# Designing a minibinder against a putative arsenate reductase

The target is a putative arsenate reductase.

Target sequence: MSADSTTKFGFVCVQNAGRSQMSTAFAERERERRDLEDSVEILTGGTHPADHVHEEVVEVMGEEGFDLSERTPREVSTDELESCDIVATMGCSTLELDAETVDVRDWALDDPDGQEMEQVREIRDDIEQRVVDLFDEFNPDD

Starting binder sequence: GPMDKYYDVYLELFGEKFEIIYQKVKKGEKLTPRNLIFLRRMMRFVKKMAKEEGGEEKEMYQEMYELAREVLRRQLKKYQ

Computed backbone of the complex, before any changes:
């Protein structure tokens, strides 16, 4: 049931406080919009998690209708990530995943931490498009 | 094709989803993204079995991994 009928996406960055949190939020919205709650699982985490989602990230995602203020960054292991079908990595170059058995996508995105708000919005918008494209690629109708 | 040698073992382990992949590969067809997900799942499973087993069974799983990997490699070139 679950393994055969579901696709598992992983979104990982260093702190799990910016890029991967934005990615997760957009992925959850795409999952809901496409009625894929029974078909898609989402994992997120960081290699060195922060205590909280970055304030600038909370703000720019608030502009899009999300409230990330209560999300808690978490550490994710390579074993957890290798249970995923697709993993998008974002600036965590020390993470070593078996790219033959996991579809690893290197989303070369700048770290929003310490950037001006307009740069954070550009990163957010880039992530949104990448997530939409990812869900389009794995459309069940295909 | 590459998966012919262990067809019965692949079929027993992975069932209809393997059969779909096998037939597409045999016909020279491009696997879908969802087919590729399942192919990678097959590879993870046999890699795990090769770590857990010994002797001839370990060797079989290792070869099954390499044969599926060759299929994956050929298929990924079709997406370039």
């Amino acid at each position: 049931m679950s393994a055969d009928s579901t696709t598992k996406f992983g979104f990982v960055c260093v702190q799990n406080a910016g890029r991967s949190q934005m990615s997760t939020a957009f992925a959850e919205r795409e999952r809901e919009r496409r009625d894929l709650e029974d078909s898609v699982e989402i994992l997120t985490g960081g290699t060195h998690p922060a205590d909280h989602v970055h304030e600038e990230v909370v703000e720019v995602m608030g502009e899009e209708g999300f409230d990330l203020s209560e999300r808690t960054p978490r550490e994710v292991s390579t074993d957890e990530l290798e249970s995923c079908d697709i993993v998008a990595t974002m600036g965590c170059s020390t993470l070593e995943l078996d790219a033959e058995t996991v579809d690893v996508r290197d989303w070369a995105l700048d770290d929003p931490d310490g950037q001006e708000m307009e740069q954070v919005r550009e990163i957010r918008d880039d992530i949104e498009q990448r997530v939409v494209d990812l869900f389009d690629e794995f459309n069940p109708d295909d | 094709g590459p998966m012919d040698k262990y067809y019965d073992v692949y079929l027993e382990l992975f069932g209809e989803k393997f059969e779909i992949i096998y037939q597409k590969v045999k016909k020279g067809e491009k696997l879908t993204p969802r087919n590729l997900i399942f192919l990678r799942r097959m590879m993870r499973f046999v890699k795990k079995m090769a770590k857990e087993e010994g002797g001839e069974e370990k060797e079989m799983y290792q070869e099954m991994y390499e044969l599926a990997r060759e299929v994956l490699r050929r298929q990924l070139k079709k997406y370039q």

All structures and outcomes here are computed rather than measured, so every statement about binding is a prediction drawn from a modelled interface.

## Trial 1: I37M

Binder Ile37, in helix 3, rests against target Asp85, Ile86 and Phe138. Changing it to methionine gives a predicted gain, and the variant becomes the running best. Met37 keeps target Asp85 and Phe138 and exchanges Ile86 for Thr7. Its flexible, unbranched side chain may fit this patch more comfortably.

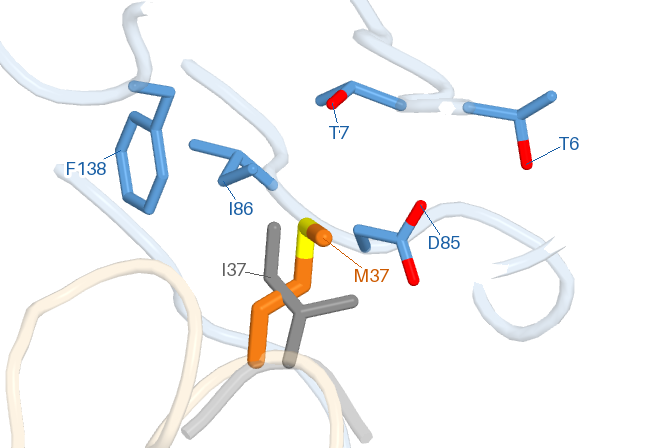
I37M with target Thr7, Asp85, Ile86 and Phe138, showing the old side chain in gray, the new in orange and target residues in blue. Here and below, any dashes link polar atoms that lie close in one sampled model; the description keeps to bonds found in a majority of the models.

## Trial 2: M43I

Binder Met43, also in helix 3, lies against target loop residues Glu100 and Thr101. Isoleucine is predicted to be neutral and is not kept. It only grazes those residues, but binder Arg40 and Leu72 now lean on target Glu100, which may compensate.

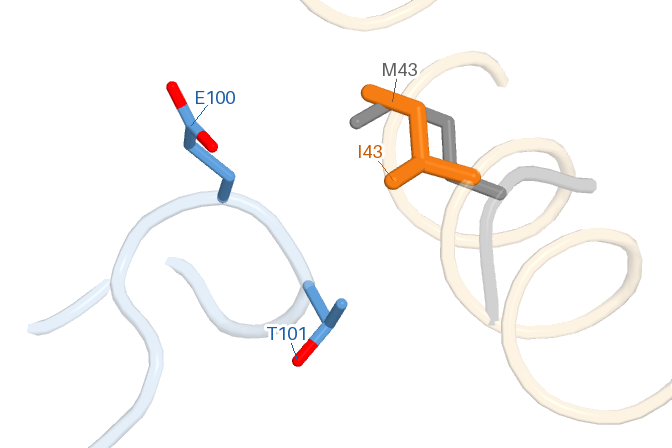
M43I beside target Glu100 and Thr101.

## Trial 3: K17S/N35Q

Binder Lys17, in helix 2, forms a salt bridge with target Asp4, while binder Asn35, in helix 3, has no lasting target contact. The modelled interaction gets stronger, and both changes are carried forward. Ser17 hydrogen-bonds to target Asp4, and Gln35 remains without a partner. Elsewhere, binder Met37 reaches target Ile86 and binder Arg73 pairs with target Glu100. These adjustments may contribute, but neither change can be credited alone.

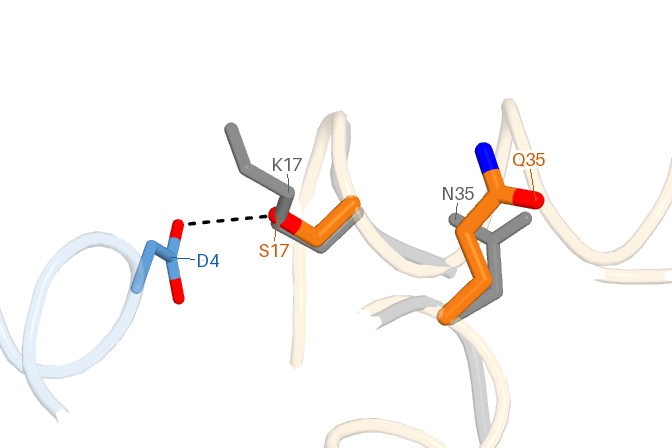
K17S/N35Q with target Asp4.

## Trial 4: R44Y

From helix 3, binder Arg44 forms a salt bridge with target Asp85 and hydrogen-bonds to the target backbone at Glu82 and Thr101. Tyrosine is predicted to weaken binding, so arginine stays. The ring still touches target Thr101, but the salt bridge and hydrogen bonds disappear, probably because an uncharged phenol cannot stand in for a positive guanidinium group.

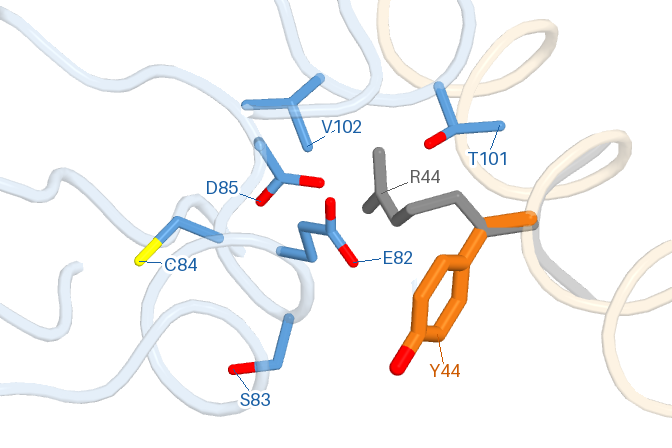
R44Y among target Glu82, Cys84, Asp85 and Thr101.

## Trial 5: R69K

Binder Arg69, in helix 4, lies along target Glu100 and pairs with its charge. With lysine, predicted binding is about the same, and the running best stands. Lys69 preserves the salt bridge, although binder Arg73 loses its own. Either positive side chain appears adequate here.

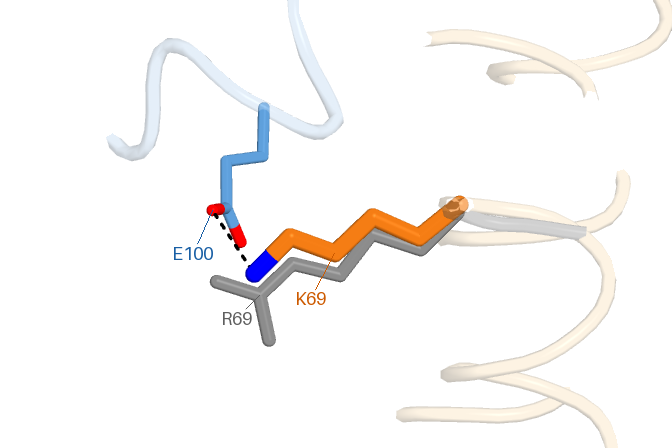
R69K next to target Glu100.

## Trial 6: G1S

Gly1, in the loop that begins the binder, has no persistent contact with the target. Serine leaves the modelled interaction essentially unchanged and is not adopted. It also finds no partner, as expected for a position away from the interface.

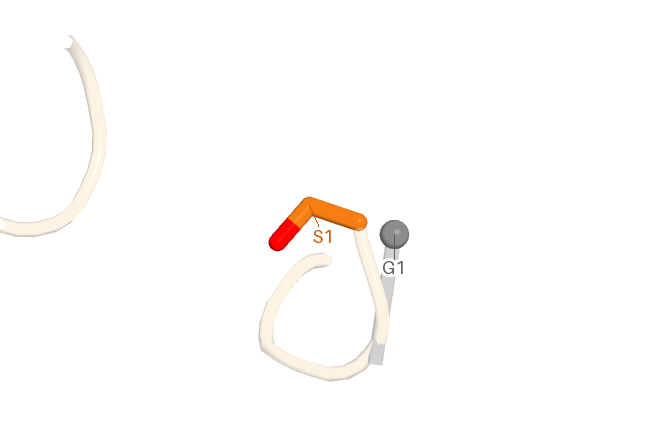
G1S, with no target residue near enough to draw.

## Trial 7: S17R/M37L

Binder Ser17 hydrogen-bonds to target Asp4, and binder Met37 sits among target Thr7, Asp85, Ile86 and Phe138. The pair of changes brings a large predicted loss and is discarded. Arg17 touches target Asp4 and bonds to its backbone, Leu37 misses target Ile86, and binder Arg34 loses a hydrogen bond to the backbone of target Phe138. A poorer fit at either changed position could be responsible.

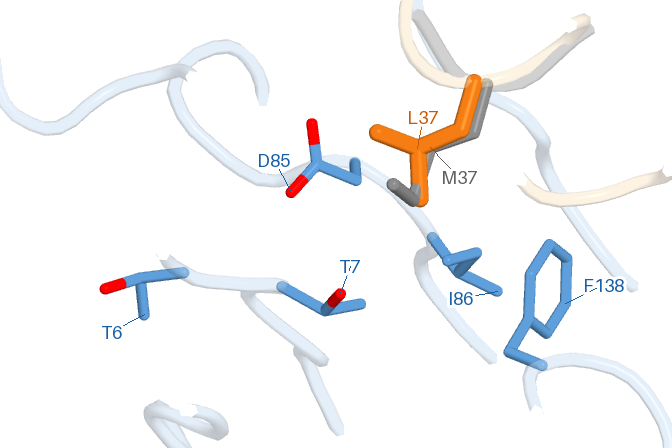
M37L with target Thr7, Asp85, Ile86 and Phe138.

## Trial 8: M37I/K47A

This trial returns binder Met37, on the patch around target Phe138, to isoleucine and shortens binder Lys47, the helix 3 salt-bridge partner of target Asp98. The modelled interaction gets much weaker, and neither change is kept. Ile37 does not reach target Thr7, Ala47 cannot pair with target Asp98, and binder Arg34 lets go of target Phe138. Trial 1 suggests that isoleucine accounts for part of the loss, and the missing salt bridge plausibly adds to it.

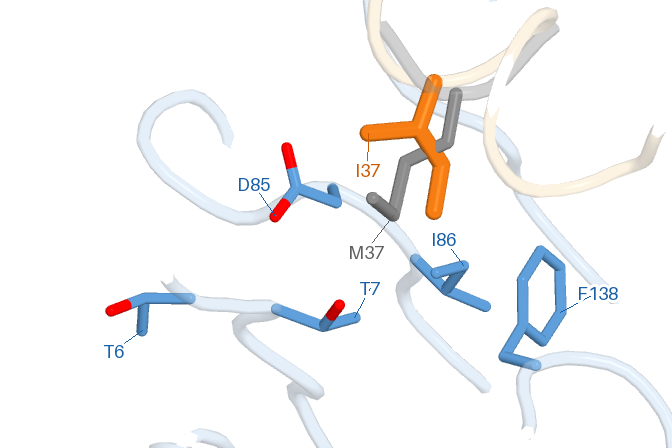
M37I with target Thr7, Asp85, Ile86 and Phe138.

## Trial 9: E59K/L67D

Binder Glu59 and Leu67 both lie in helix 4, and neither engages the target consistently. Together the changes are predicted to be beneficial, and they join the running best. The new residues make no stable target contact either, so contacts do not explain the gain. A slightly more positive binder might suit this acidic site, but that is conjecture.

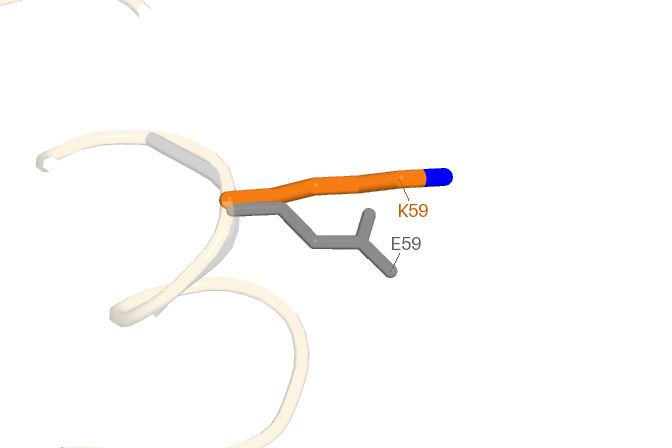
E59K, with no target residue close enough to appear.

## Trial 10: F45V

Binder Phe45 belongs to helix 3 but has no regular partner on the target. Valine produces neither a clear predicted gain nor a loss, and phenylalanine stays. Val45 is equally unengaged, which suggests that the interface does not depend on the aromatic ring.

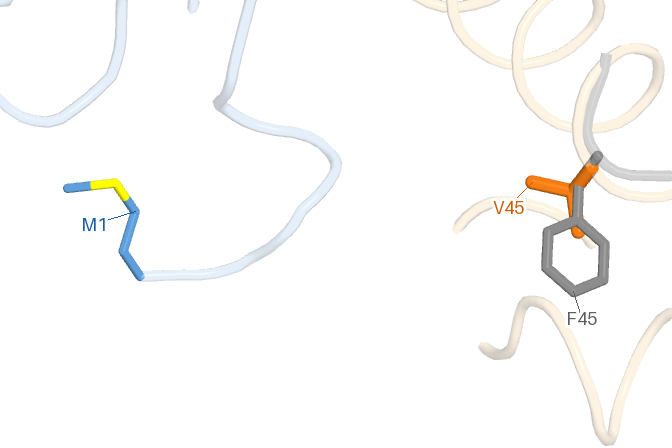
F45V with target Met1.

## Trial 11: M37L

Binder Met37, which touches target Thr7, Asp85, Ile86 and Phe138, now becomes leucine with no accompanying change. The result is a predicted loss, so methionine is retained. Leu37 keeps all of these partners except Ile86, and binder Arg34 loses a hydrogen bond to the backbone of target Thr6.

Methionine gave its predicted gain in trial 1 with the same partners that leucine has here, so the identity of the neighbours is an incomplete explanation. More likely, an unbranched chain settles against them better than either branched one.

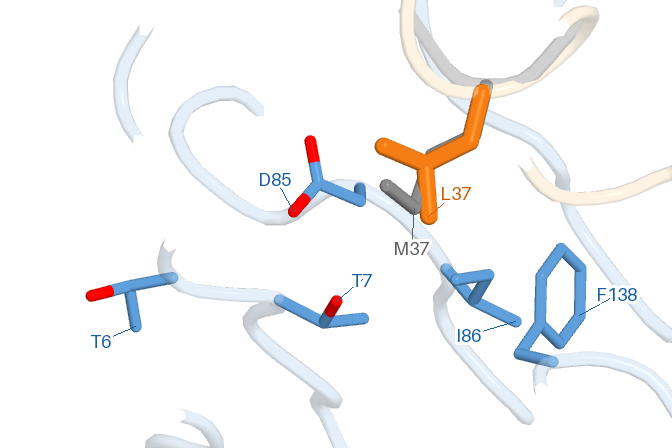
M37L amid target Thr6, Thr7, Asp85, Ile86 and Phe138.

## Trial 12: R40I/R44M

Binder Arg40, in helix 3, stretches along target Thr101 and Val102, bonds to the backbone of Glu100 and pairs with Asp103. Binder Arg44 holds target Asp85 and the backbone of Glu82, Cys84 and Thr101. Replacing both is predicted to be strongly deleterious, and the variant is dropped. It cannot be placed reliably on the target, so its contacts are unknown. Hydrophobic side chains presumably cannot satisfy the carboxylates and backbone carbonyls that the arginines served.

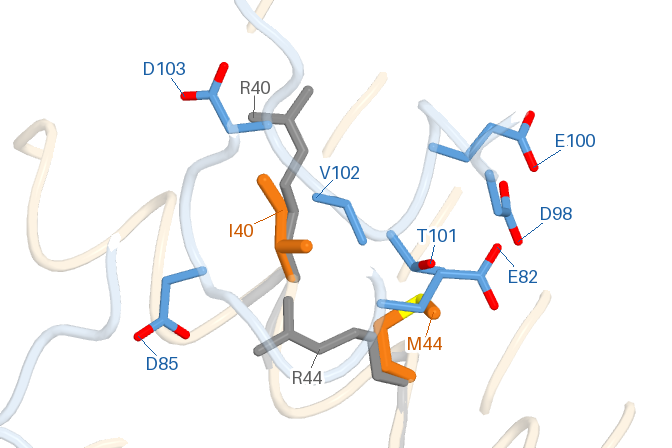
R40I/R44M laid onto the earlier design's pose, with target Glu82, Asp85, Glu100, Thr101 and Asp103.

## Trial 13: F38D/R40Y

Binder Phe38, in helix 3, touches target Asp4, while binder Arg40 spans target Glu100 to Asp103. A large predicted loss follows, leaving the running best as it is. Here too the binder's placement is too uncertain for contacts to be read. Asp38 might repel target Asp4, and Tyr40 lacks the charge to pair with target Asp103, but their effects cannot be separated.

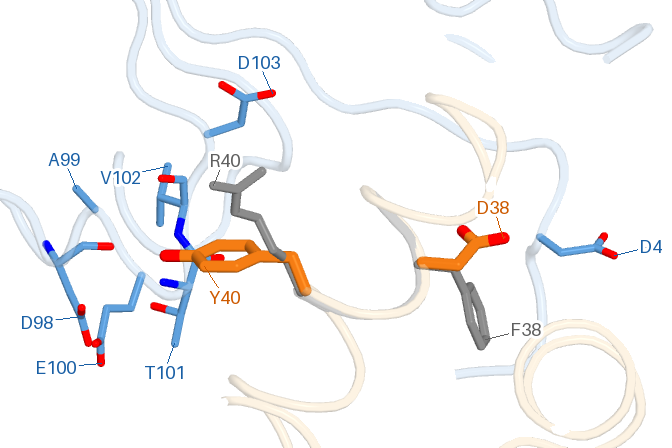
F38D/R40Y laid onto the earlier design's pose, with target Asp4, Glu100, Thr101 and Asp103.

## Trial 14: R41K

Binder Arg41, in helix 3, hydrogen-bonds to target Ala3 and Thr6 and forms a salt bridge with Asp85. Lysine is predicted to strengthen binding and is carried forward. It keeps the salt bridge and the bond to the backbone of target Thr6, and it also nestles against Asp85. Binder Met43 gains contact with target Glu100, although several other contacts lapse. The slimmer side chain may deliver the same charge with a closer fit.

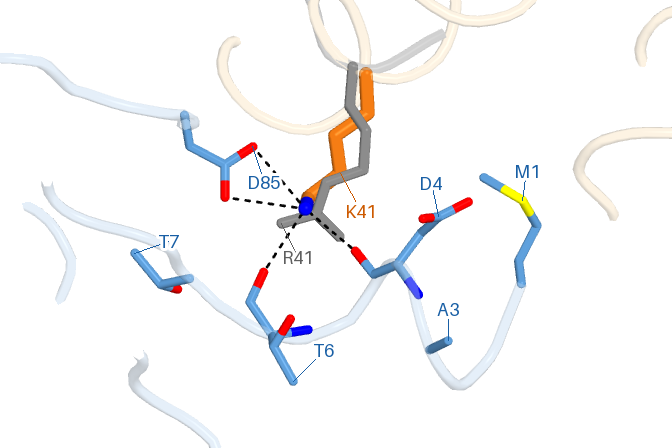
R41K with target Ala3, Thr6 and Asp85.

## Trial 15: P33W/Y65N

Binder Pro33, in helix 3, meets target helix residues Glu137 and Phe138, and binder Tyr65, in helix 4, rests on target Thr101. The changes are predicted to weaken binding greatly and are set aside. Trp33 retains only target Phe138, Asn65 has no lasting contact, and binder Arg34 disengages from target Phe138. Excess bulk at position 33, insufficient reach at 65, or both may be the cause.

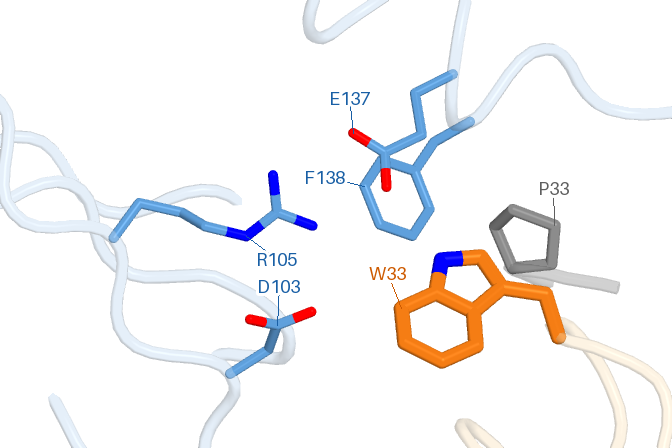
P33W with target Asp103, Arg105, Glu137 and Phe138.

## Trial 16: R69K/L72M

In helix 4, binder Arg69 pairs with target Glu100, which binder Leu72 only brushes. The modelled interaction gets far weaker, and the running best is retained. Lys69 keeps the salt bridge and Met72 presses against target Glu100, yet binder Pro33 and Arg34 lose their packing against target Phe138. Since R69K alone was neutral in an earlier design, L72M or the combination may shift the binder away from that target helix.

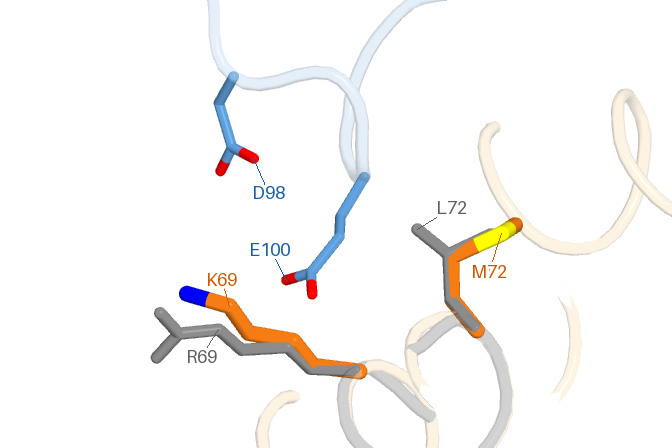
R69K/L72M with target Asp98 and Glu100, the old binder laid onto the new pose.

## The final design

The overall best is the design from trial 14, carrying K17S/N35Q/I37M/R41K/E59K/L67D. It shows a large predicted gain over the start, and its interface is modelled with confidence.

Final binder sequence: GPMDKYYDVYLELFGESFEIIYQKVKKGEKLTPRQLMFLRKMMRFVKKMAKEEGGEEKKMYQEMYEDAREVLRRQLKKYQ

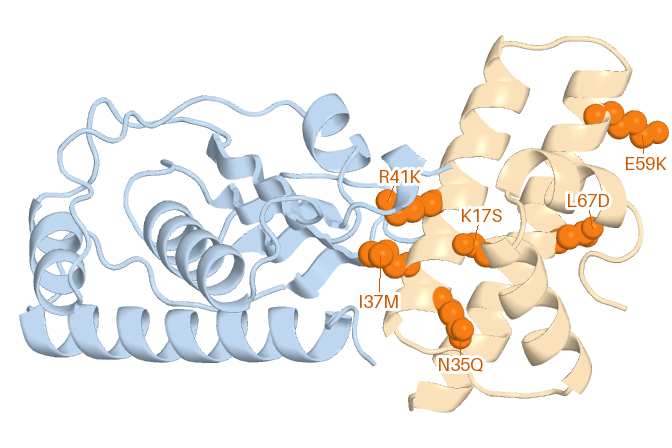
The whole final complex, with the target pale blue, the binder pale orange and side chains that differ from the start as orange spheres.

## What this target wants from a binder

The predictions favor a row of positive side chains on binder helix 3 facing the target's acidic groups: Arg40 for target Asp103, Lys41 and Arg44 for target Asp85, and Lys47 for target Asp98. Positions 40, 41 and 44 also bond to the target backbone, with lysine preferred to arginine at 41. At binder position 69, either residue appears to serve target Glu100.

For packing, the predictions favor flexible methionine at binder position 37 over isoleucine or leucine. They also support keeping binder Pro33 and Arg34 against target Phe138, and binder Tyr65 against target Thr101, although this evidence, like that for Arg40 and Lys47, comes from combined changes.

The changes to avoid are those that remove charge from the helix 3 row, put a branched residue at 37, or add contact near target Glu100 at the expense of the Phe138 patch.